# Antibody mutations against a Clostridia polymerase nucleotidyl transferase domain-containing protein

Target sequence: MTSNKKILNPKIWKVTRKYVQRLREKTIPIKTVILFGSQARGTAGEESDIDLLVVVEKLDRNIRETIIDEAYNVSLEEDVDLIALPCDIQEFTSPLFQADAFYRNVQNDGVVIR

Starting antibody, numbered sequentially along each chain: VH: QVQLVQSGAEVKKPGSSVKVSCKASGYTFLLSYIHWVRQAPGQGLEWMGWILALFDLSQYNEKFKGRVTITADKSTSTAYMELSSLRSEDTAVYYCARVAGGITYWGQGTTVTVSS VL: DIQMTQSPSSLSASVGDRVTITCKASQNVDSYLAWYQQKPGKAPKSLISSASRLVSGVPSRFSGSGSGTDFTLTISSLQPEDFATYFCQQYYQYPLTFGQGTKVEIK

Predicted starting complex, target first:
């Protein structure tokens, strides 16, 4: 990765930090939050999604629902399209995750928010 | 693009330790898994373990548990593999490798020779 | 541990020949299998991922097939640059394990 100091749109930082704070207030056991996609590559247009991989220590139905619900709430409040993908640490570190073509973009272009 | 550059060849005595470095460039070091794989002369490949620098988290092949330590230096984008209590059967080429979405990028290899 | 067994251990072939190498896993690995090519004194090079997905830049004469426990690498028309050792590798579960290799030599 370029450093986690990669230059991002200030609004993207504001929105993602707001989201992370909401998850912390709901006691979500966050390990890391990684921005990926066009925003992370610096190729985003005005209407581009904000794509986040939310890695937690343990993932259950309630935690998954909270991650998704707060992404929706922040999207409405900030007039953005925030897409959050929940993932637990066991899945994140599995050989299947490392080999998944989808996650190659996260590995190559991702920006650690938290 | 993706480049992994390893430290030079080493000749070691039995019972000593070796530490091989692997400097990464051209990709996100924190989010990538750096694997270590060795190949004894005329033999196949053997997975030793990996590190993910983001969490300073490593996983080892149990065969090497207790003798291998894999670490990372985030500030220099460099991974290290240290193998202790060396034996003649540890003579091999040691590779670092980055796995990204089913594609493996290999370092050039570091020859470690253990001889009395 | 999942053992990966390749057949044959070596073979002799001529330019233009069709070459088939097999790889058998001791238990199910779904399609999480990779193939590598290694030339003497060089690091391995990725050829195929996910049992059948050709890595970008690899010639189309290389193909992979199979799932579960039985996998095949095929070179449809062997070229001079294809004389090398080939390895399969499962990435279904830890520890990651490799086949013992198949050396393809000039007849």
């Amino acid at each position: 990765m370029t450093s986690n100091k990669k230059i991002l749109n200030p609004k993207i930082w504001k929105v993602t930090r707001k989201y992370v704070q909401r998850l912390r207030e709901k006691t979500i056991p966050i390990k890391t939050v990684i921005l990926f996609g066009s925003q992370a590559r610096g190729t985003a247009g005005e209407e581009s999604d904000i794509d986040l991989l939310v890695v937690v220590e343990k993932l259950d139905r309630n935690i998954r629902e909270t991650i998704i619900d707060e992404a929706y709430n922040v999207s409405l409040e900030e007039d953005v399209d925030l897409i959050a993908l929940p993932c637990d640490i066991q899945e994140f570190t599995s050989p299947l995750f490392q080999a998944d073509a989808f996650y190659r973009n996260v590995q190559n272009d991702g920006v650690v928010i938290r | 693009q993706v480049q992994l550059v390893q430290s030079g060849a080493e000749v070691k005595k039995p019972g000593s330790s070796v530490k091989v470095s692997c400097k990464a460039s051209g990709y996100t070091f924190l989010l990538s898994y750096i694997h270590w794989v060795r190949q004894a002369p005329g033999q196949g490949l053997e997975w030793m373990g990996w590190i993910l620098a983001l969490f300073d988290l490593s996983q080892y092949n149990e065969k090497f548990k207790g003798r291998v330590t894999i670490t990372a230096d985030k500030s220099t984008s460099t991974a290290y593999m240290e193998l202790s209590s060396l034996r003649s059967e540890d003579t091999a080429v040691y590779y670092c490798a980055r796995v990204a979405g089913g594609i493996t990028y290999w370092g050039q290899g570091t020859t470690v020779t253990v001889s009395s | 541990d999942i053992q990966m067994t390749q057949s044959p251990s070596s073979l002799s072939a001529s330019v233009g020949d069709r070459v088939t190498i097999t790889c058998k896993a001791s238990q199910n690995v779904d399609s999480y299998l990779a193939w590598y090519q290694q030339k003497p004194g060089k690091a391995p090079k990725s050829l195929i991922s996910s049992a059948s997905r050709l890595v970008s830049g690899v010639p189309s004469r290389f193909s992979g097939s199979g799932s579960g426990t039985d996998f095949t690498l095929t070179i449809s028309s062997l070229q001079p640059e294809d004389f090398a050792t080939y390895f399969c590798q499962q990435y279904y579960q830890y520890p990651l394990t490799f086949g013992q290799g198949t050396k393809v030599e000039i007849k």

All structures and binding effects described here are computed predictions, not experimental measurements.

## 1. VH Leu54Tyr, Gly101Thr; VL Tyr91Val, Gln93Val

In the starting antibody, the initial reference, VH Leu54 rests against target Thr32, and the VH Gly101 backbone hydrogen-bonds to target Gln98 and Arg104. VL Tyr91 contacts target Ala99, and VL Gln93 grazes target Pro95.

The mutant ranks far worse and yields no reliable binding pose. Threonine may distort a CDR-H3 backbone that relies on glycine's flexibility, but the mutations cannot be separated.

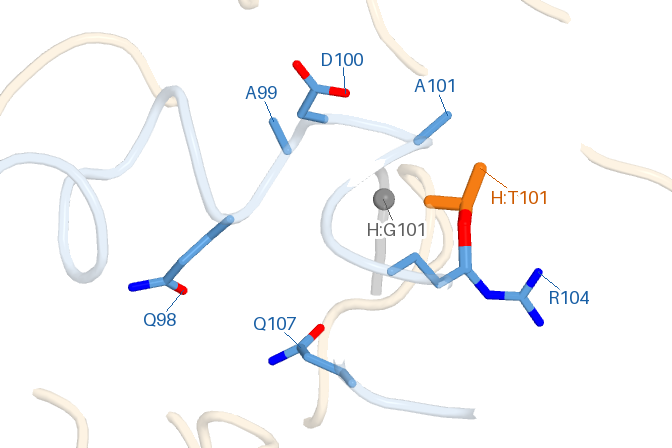
VH Gly101Thr near target Gln98, Ala99 and Arg104, with the old side chain gray, the new one orange and target residues blue. The close-ups each come from a single predicted structure, whose polar contacts are dashed; only those that persist from model to model count as bonds in the text.

## 2. VH Thr28Met, Leu54Gln, Leu57Asn; VL Tyr94His

VH Thr28 hydrogen-bonds to the target Asn108 backbone, while VH Leu54 meets target Thr32 and VH Leu57 brushes target Thr93. VL Tyr94 lies along target Ser94 and Pro95, bonding to Gln98 and the Thr93 backbone.

This combination also ranks far worse, with no dependable placement. Making CDR-H2 more polar while replacing hydrogen-bonding side chains elsewhere may remove too much support.

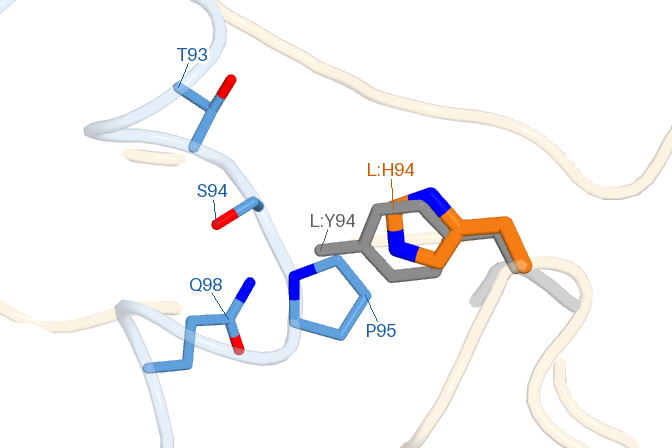
VL Tyr94His beside target Thr93, Ser94, Pro95 and Gln98.

## 3. VH Tyr33Gln

In CDR-H1, Tyr33 hydrogen-bonds to the target Phe92 backbone and lies against target Thr93 and Gln98.

The mutant ranks better and becomes the reference. VH Gln33 bonds to the target Thr93 backbone instead and keeps the Gln98 contact, although VH His35 and VL Tyr94 lose their bonds to target Gln98. A slimmer, flexible amide may fit this helical surface more easily than a ring.

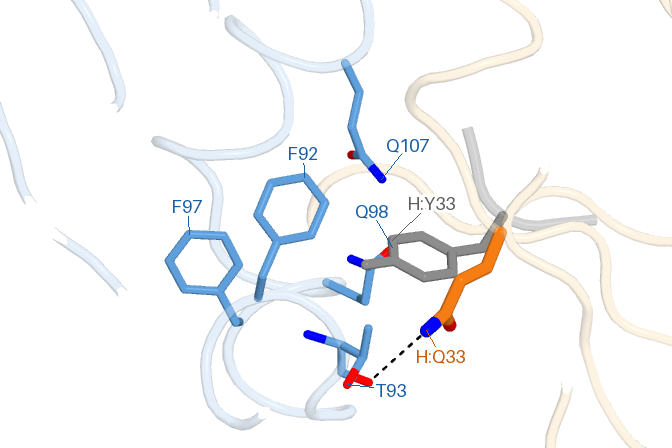
VH Tyr33Gln near target Phe92, Thr93 and Gln98.

## 4. VH Ile103Pro; VL Tyr32Ser

VH Ile103 has no stable target contact, whereas VL Tyr32 leans on target Leu96.

The ranking is about the same, so the reference stays. VH Pro103 skims target Arg104, VL Ser32 only grazes target Leu96, and VH Arg98 loses its bond to target Asn108. These lost interactions may be minor, or proline may compensate.

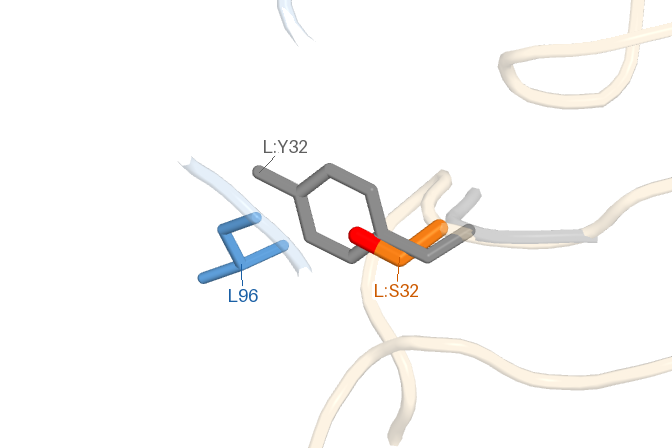
VL Tyr32Ser beside target Leu96.

## 5. VH Ser32Phe, Ala100Gln

VH Ser32 makes slight contact with target Gln107, and VH Ala100 sits against target Arg104.

The pair ranks better and is carried forward. VH Phe32 settles against target Gln107, while VH Gln100 hydrogen-bonds to target Gln107, Asn108 and the Arg104 backbone. The VH Leu31 backbone also gains a bond to target Gln107, though VH Arg98 and Gly102 lose theirs to target Asn108 and Ala99. Larger side chains probably engage this polar helix more fully, but neither mutation is tested alone.

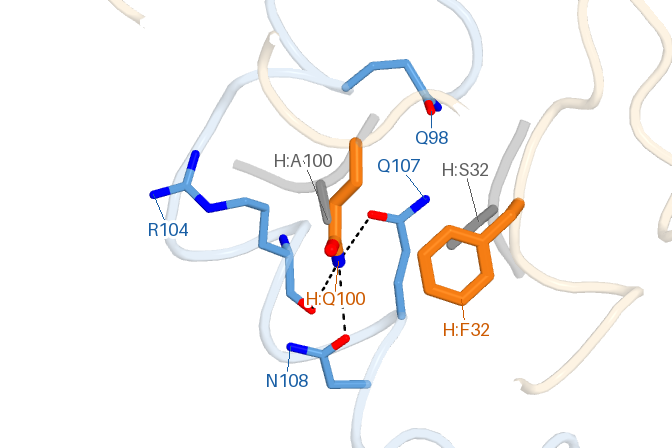
VH Ala100Gln and Ser32Phe near target Arg104, Gln107 and Asn108.

## 6. VH Leu52Ile

Leu52, in CDR-H2, rests against target Phe92.

Isoleucine ranks worse and is dropped. It still reaches target Phe92, but VH Leu54 loses that ring and VH Leu31 loses its hold on target Gln107, despite new contacts elsewhere. Branching nearer the backbone may shift the neighboring loops, suggesting that shape matters alongside hydrophobicity.

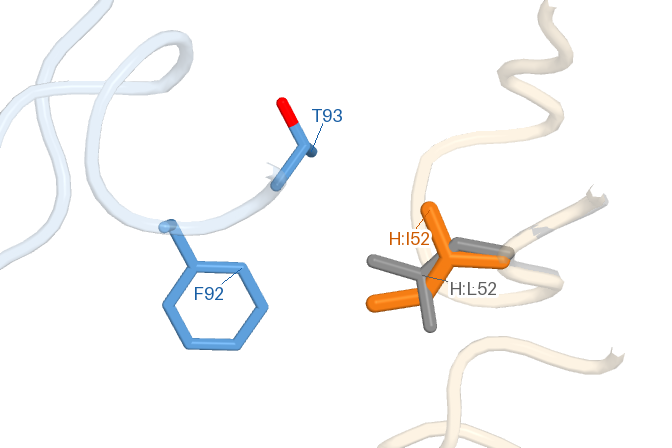
VH Leu52Ile beside target Phe92 and Thr93.

## 7. VH Leu30Ile, Gln100Arg

VH Leu30 has no lasting target contact, while VH Gln100 bonds to target Gln107, Asn108 and the Arg104 backbone.

The mutant ranks worse than the reference. VH Ile30 brushes target Val112. VH Arg100 lies against target Arg104 and Gln107 but keeps only the Asn108 bond. Lost hydrogen bonds and adjacent positive charges are plausible causes, though the arginine is not tested alone.

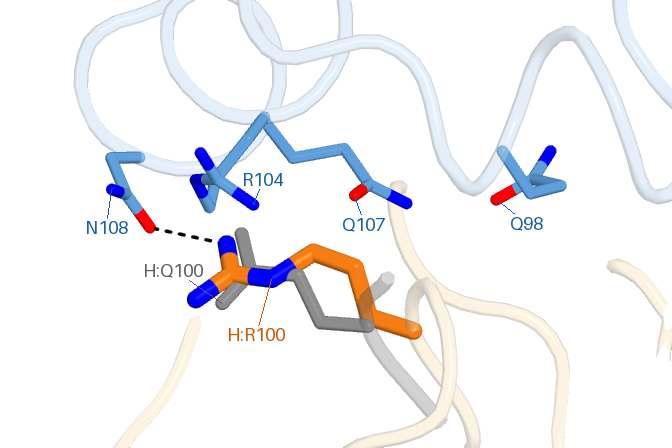
VH Gln100Arg near target Arg104, Gln107 and Asn108.

## 8. VH Leu31Gly, Trp50Asp, Leu52Asp; VL Tyr32Pro

VH Leu31 contacts target Gln107 and Gly110, with backbone bonds to Tyr103 and Gln107. VH Trp50 and Leu52 cover target Thr93 and Phe92, respectively, and VL Tyr32 meets target Leu96 and Ala99.

The result ranks far worse, without a credible pose. Aspartates would be costly to bury near target Phe92, and glycine and proline may disturb their loops.

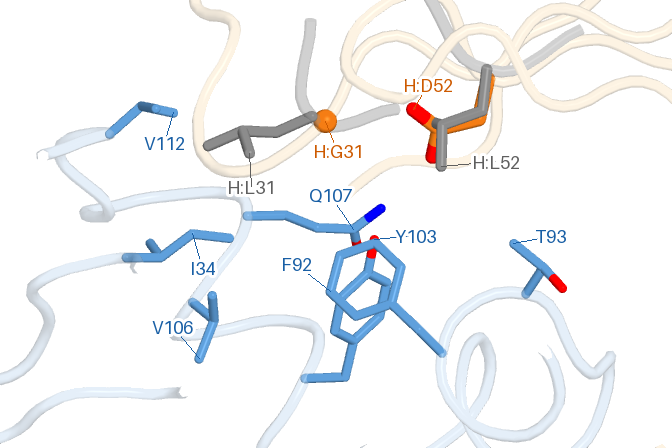
VH Leu31Gly and Leu52Asp, overlaid on the reference pose near target Phe92, Tyr103 and Gln107.

## 9. VH Phe55Leu, Val99Tyr

VH Phe55 lies against target Lys31, Thr32, Val55, Ile89 and Phe92. VH Val99 has no persistent contact in the reference.

This mutant ranks better and replaces the reference. VH Leu55 retains target Lys31, Thr32 and Phe92, VH Leu54 gains target Thr32, and VH Tyr99 grazes target Pro95 and Gln98. VH Gln100 loses its bond to the target Arg104 backbone. Leucine may ease CDR-H2 packing, but the contacts do not clearly explain the gain.

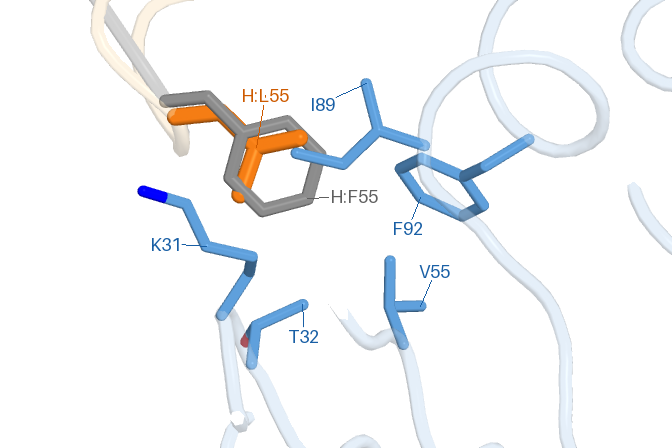
VH Phe55Leu near target Lys31, Thr32, Ile89 and Phe92.

## 10. VL Val29Ile, Val55Gln

Neither valine, in CDR-L1 and CDR-L2 respectively, steadily contacts the target.

The ranking is essentially unchanged, and the reference is retained. Neither replacement engages the target either, which likely explains the neutral result.

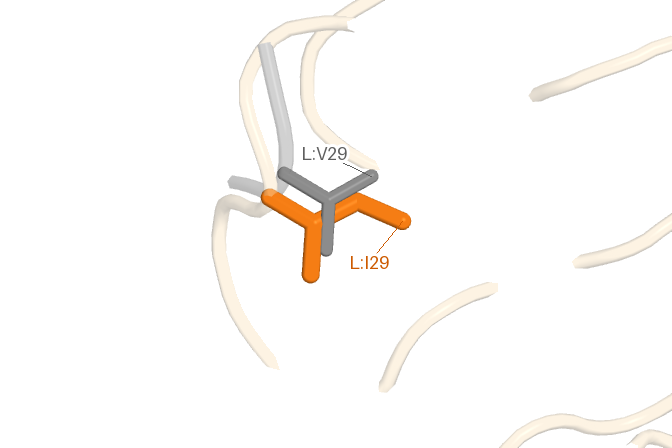
VL Val29Ile, with no target residue close enough to draw.

## 11. VH Leu30Ile, Ser58Ala, Thr104Asp; VL Ser31Lys

None of the original residues maintains contact with the target.

Together the mutations rank better, giving a new reference. Only VH Ile30 reaches the target, lightly, at Val112. Elsewhere, VH Leu55 and Leu57 gain target Ile89 and VH Tyr99 bonds to the target Pro95 backbone, while VL Tyr32 loses target Ala99. The benefit may come indirectly from loop positioning and cannot be assigned to one mutation. Ile30's presence here further suggests that arginine was the liability in mutant 7.

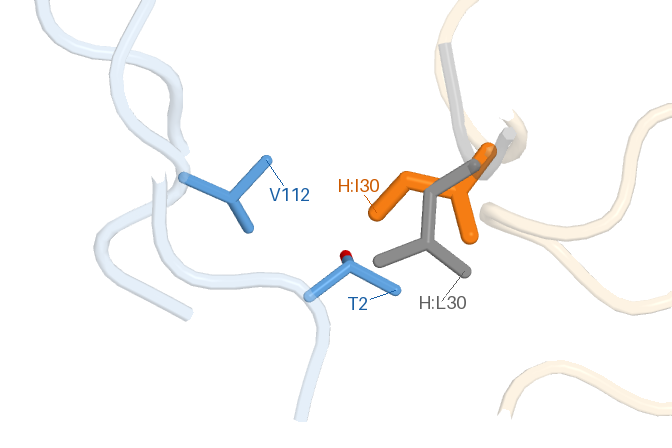
VH Leu30Ile near target Thr2 and Val112.

## 12. VH Leu31Tyr; VL Tyr92His

VH Leu31 contacts target Gln107 and bonds through its backbone to Tyr103 and Gln107. VL Tyr92 rests on target Leu96.

The mutant ranks about level with the reference and is not kept. VH Tyr31 preserves those bonds, reaches target Gly110 and Val112, and bonds to the Gly110 backbone. However, VH Leu54 loses target Val112, and VL His92 only skims target Pro95 and Leu96. Gains and losses may cancel.

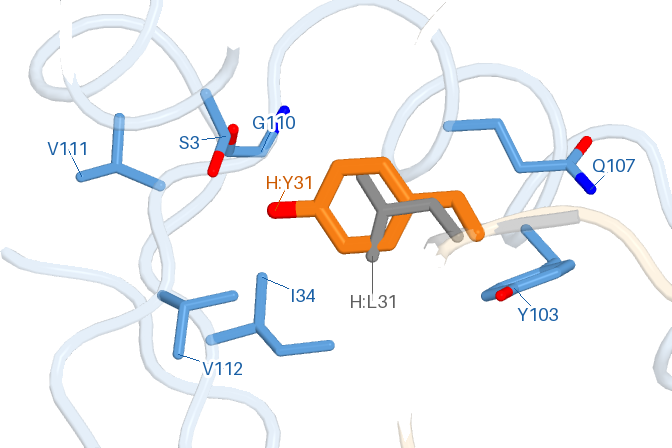
VH Leu31Tyr near target Tyr103, Gln107, Gly110 and Val112.

## 13. VH Leu52Ser; VL Tyr94Met

VH Leu52 contacts target Phe92. VL Tyr94 lies along target Ser94 and Pro95 and bonds to the Thr93 backbone.

The pair ranks worse and is set aside. VH Ser52 makes no stable contact, and VL Met94, lacking a hydroxyl, merely brushes target Pro95. VH Gln33 also loses its bond to target Thr93, and VH Leu55 leaves target Lys31 and Thr32. These losses probably outweigh gains around VH Ile30, Leu31 and Gln100.

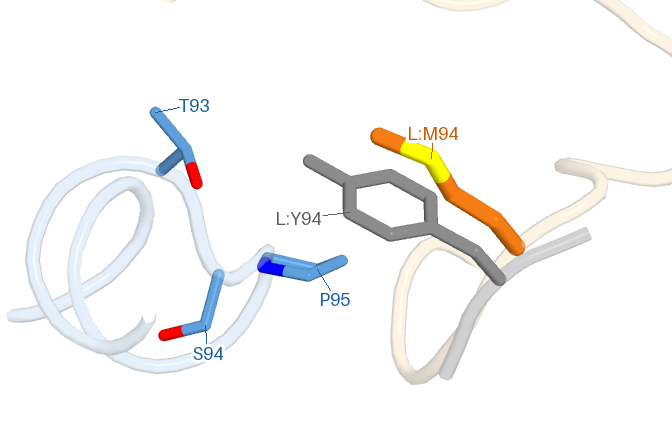
VL Tyr94Met beside target Thr93, Ser94 and Pro95.

## 14. VH Leu31Gln, Leu55Phe; VL Tyr32His, Tyr91Asp

VH Leu31 bonds through its backbone to target Tyr103 and Gln107, and VH Leu55 contacts target Lys31, Thr32, Ile89 and Phe92. VL Tyr32 and Tyr91 meet target Leu96 and Ala99, respectively.

This mutant ranks far worse and adopts a different pose. VH Gln31 keeps only the target Gln107 bond, and VH Phe55 shifts toward target Ile34, Tyr103 and Val106. VL His32 meets target Pro95, while VL Asp91 disengages. Earlier references accommodate VH Phe55, so the other mutations, perhaps the charge facing target Ala99, are likelier causes.

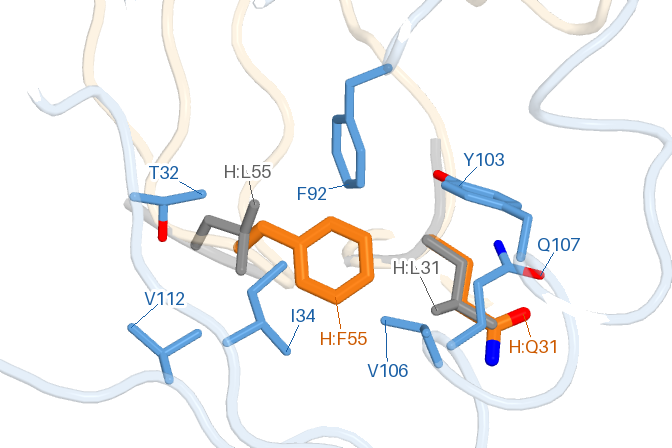
VH Leu55Phe and Leu31Gln near target Phe92, Tyr103 and Gln107, with the reference overlaid on the mutant's pose.

## 15. VH Thr28Leu; VL Tyr32Ile

VH Thr28 has no stable contact in the reference, and VL Tyr32 lies against target Leu96.

The mutant ranks worse and is not adopted. VH Leu28 reaches target Thr2, while VL Ile32 grazes target Leu96 and Ala99. VH Gln100 gains hydrogen bonds, but VH Gln33 and Tyr99 lose theirs to the target Thr93 and Pro95 backbones. Since VL Ser32 is tolerated in mutant 4, a shifted interface is a likelier explanation than loss of the ring alone.

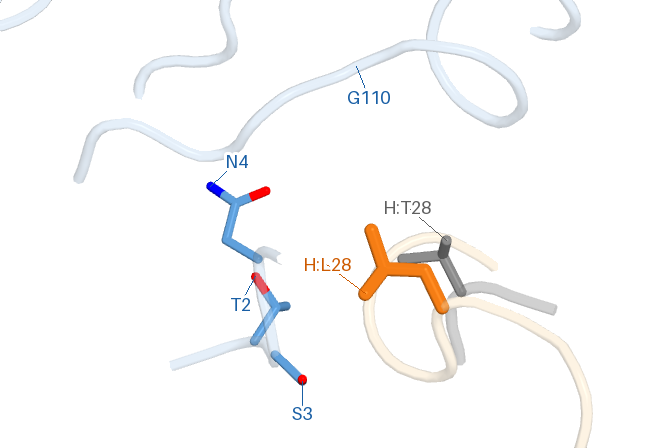
VH Thr28Leu near target Thr2, Ser3 and Asn4.

## Final design and target preferences

Mutant 11 is the best design overall and ranks far better than the start, with a confidently predicted interface. It carries VH Leu30Ile, Ser32Phe, Tyr33Gln, Phe55Leu, Ser58Ala, Val99Tyr, Ala100Gln and Thr104Asp, plus VL Ser31Lys.

Final sequence: VH: QVQLVQSGAEVKKPGSSVKVSCKASGYTFILFQIHWVRQAPGQGLEWMGWILALLDLAQYNEKFKGRVTITADKSTSTAYMELSSLRSEDTAVYYCARYQGGIDYWGQGTTVTVSS VL: DIQMTQSPSSLSASVGDRVTITCKASQNVDKYLAWYQQKPGKAPKSLISSASRLVSGVPSRFSGSGSGTDFTLTISSLQPEDFATYFCQQYYQYPLTFGQGTKVEIK

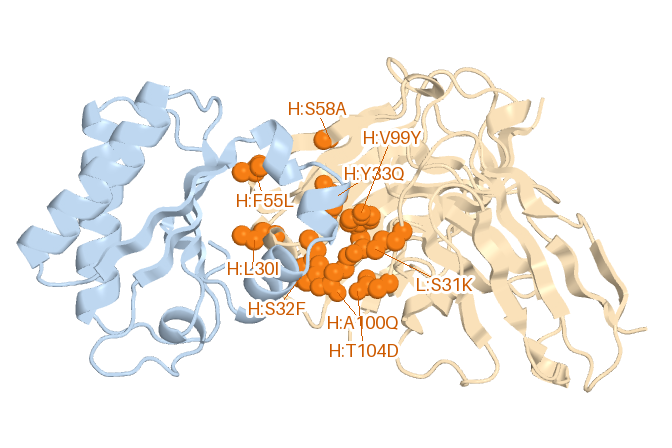
The final complex, with the target pale blue, the antibody pale orange and side chains differing from the start shown as orange spheres.

The predictions favor hydrophobic cover for target Ile89, Phe92 and the adjoining strand at Thr32, supplied by VH leucines 52, 54, 55 and 57. The evidence is clearest at VH 52, where leucine outranks isoleucine.

Along target Thr93 to Ala99, they favor rings and neutral hydrogen-bond donors: VH Gln33 and VL Tyr94 for the Thr93 backbone, VH Tyr99 for the Pro95 backbone, and VH Trp50 and VL Tyr91 for packing. Around target Arg104 and Gln107, the preferred combination is VH Phe32, an uncharged amide at VH 100, and backbone bonding from VH 31, where leucine or tyrosine fits.

The predictions argue against a positive charge at VH 100, isoleucine or serine at VH 52, and combinations that put polar or acidic residues in place of the hydrophobic contacts. Most of these preferences rest on combined mutations and remain inferences.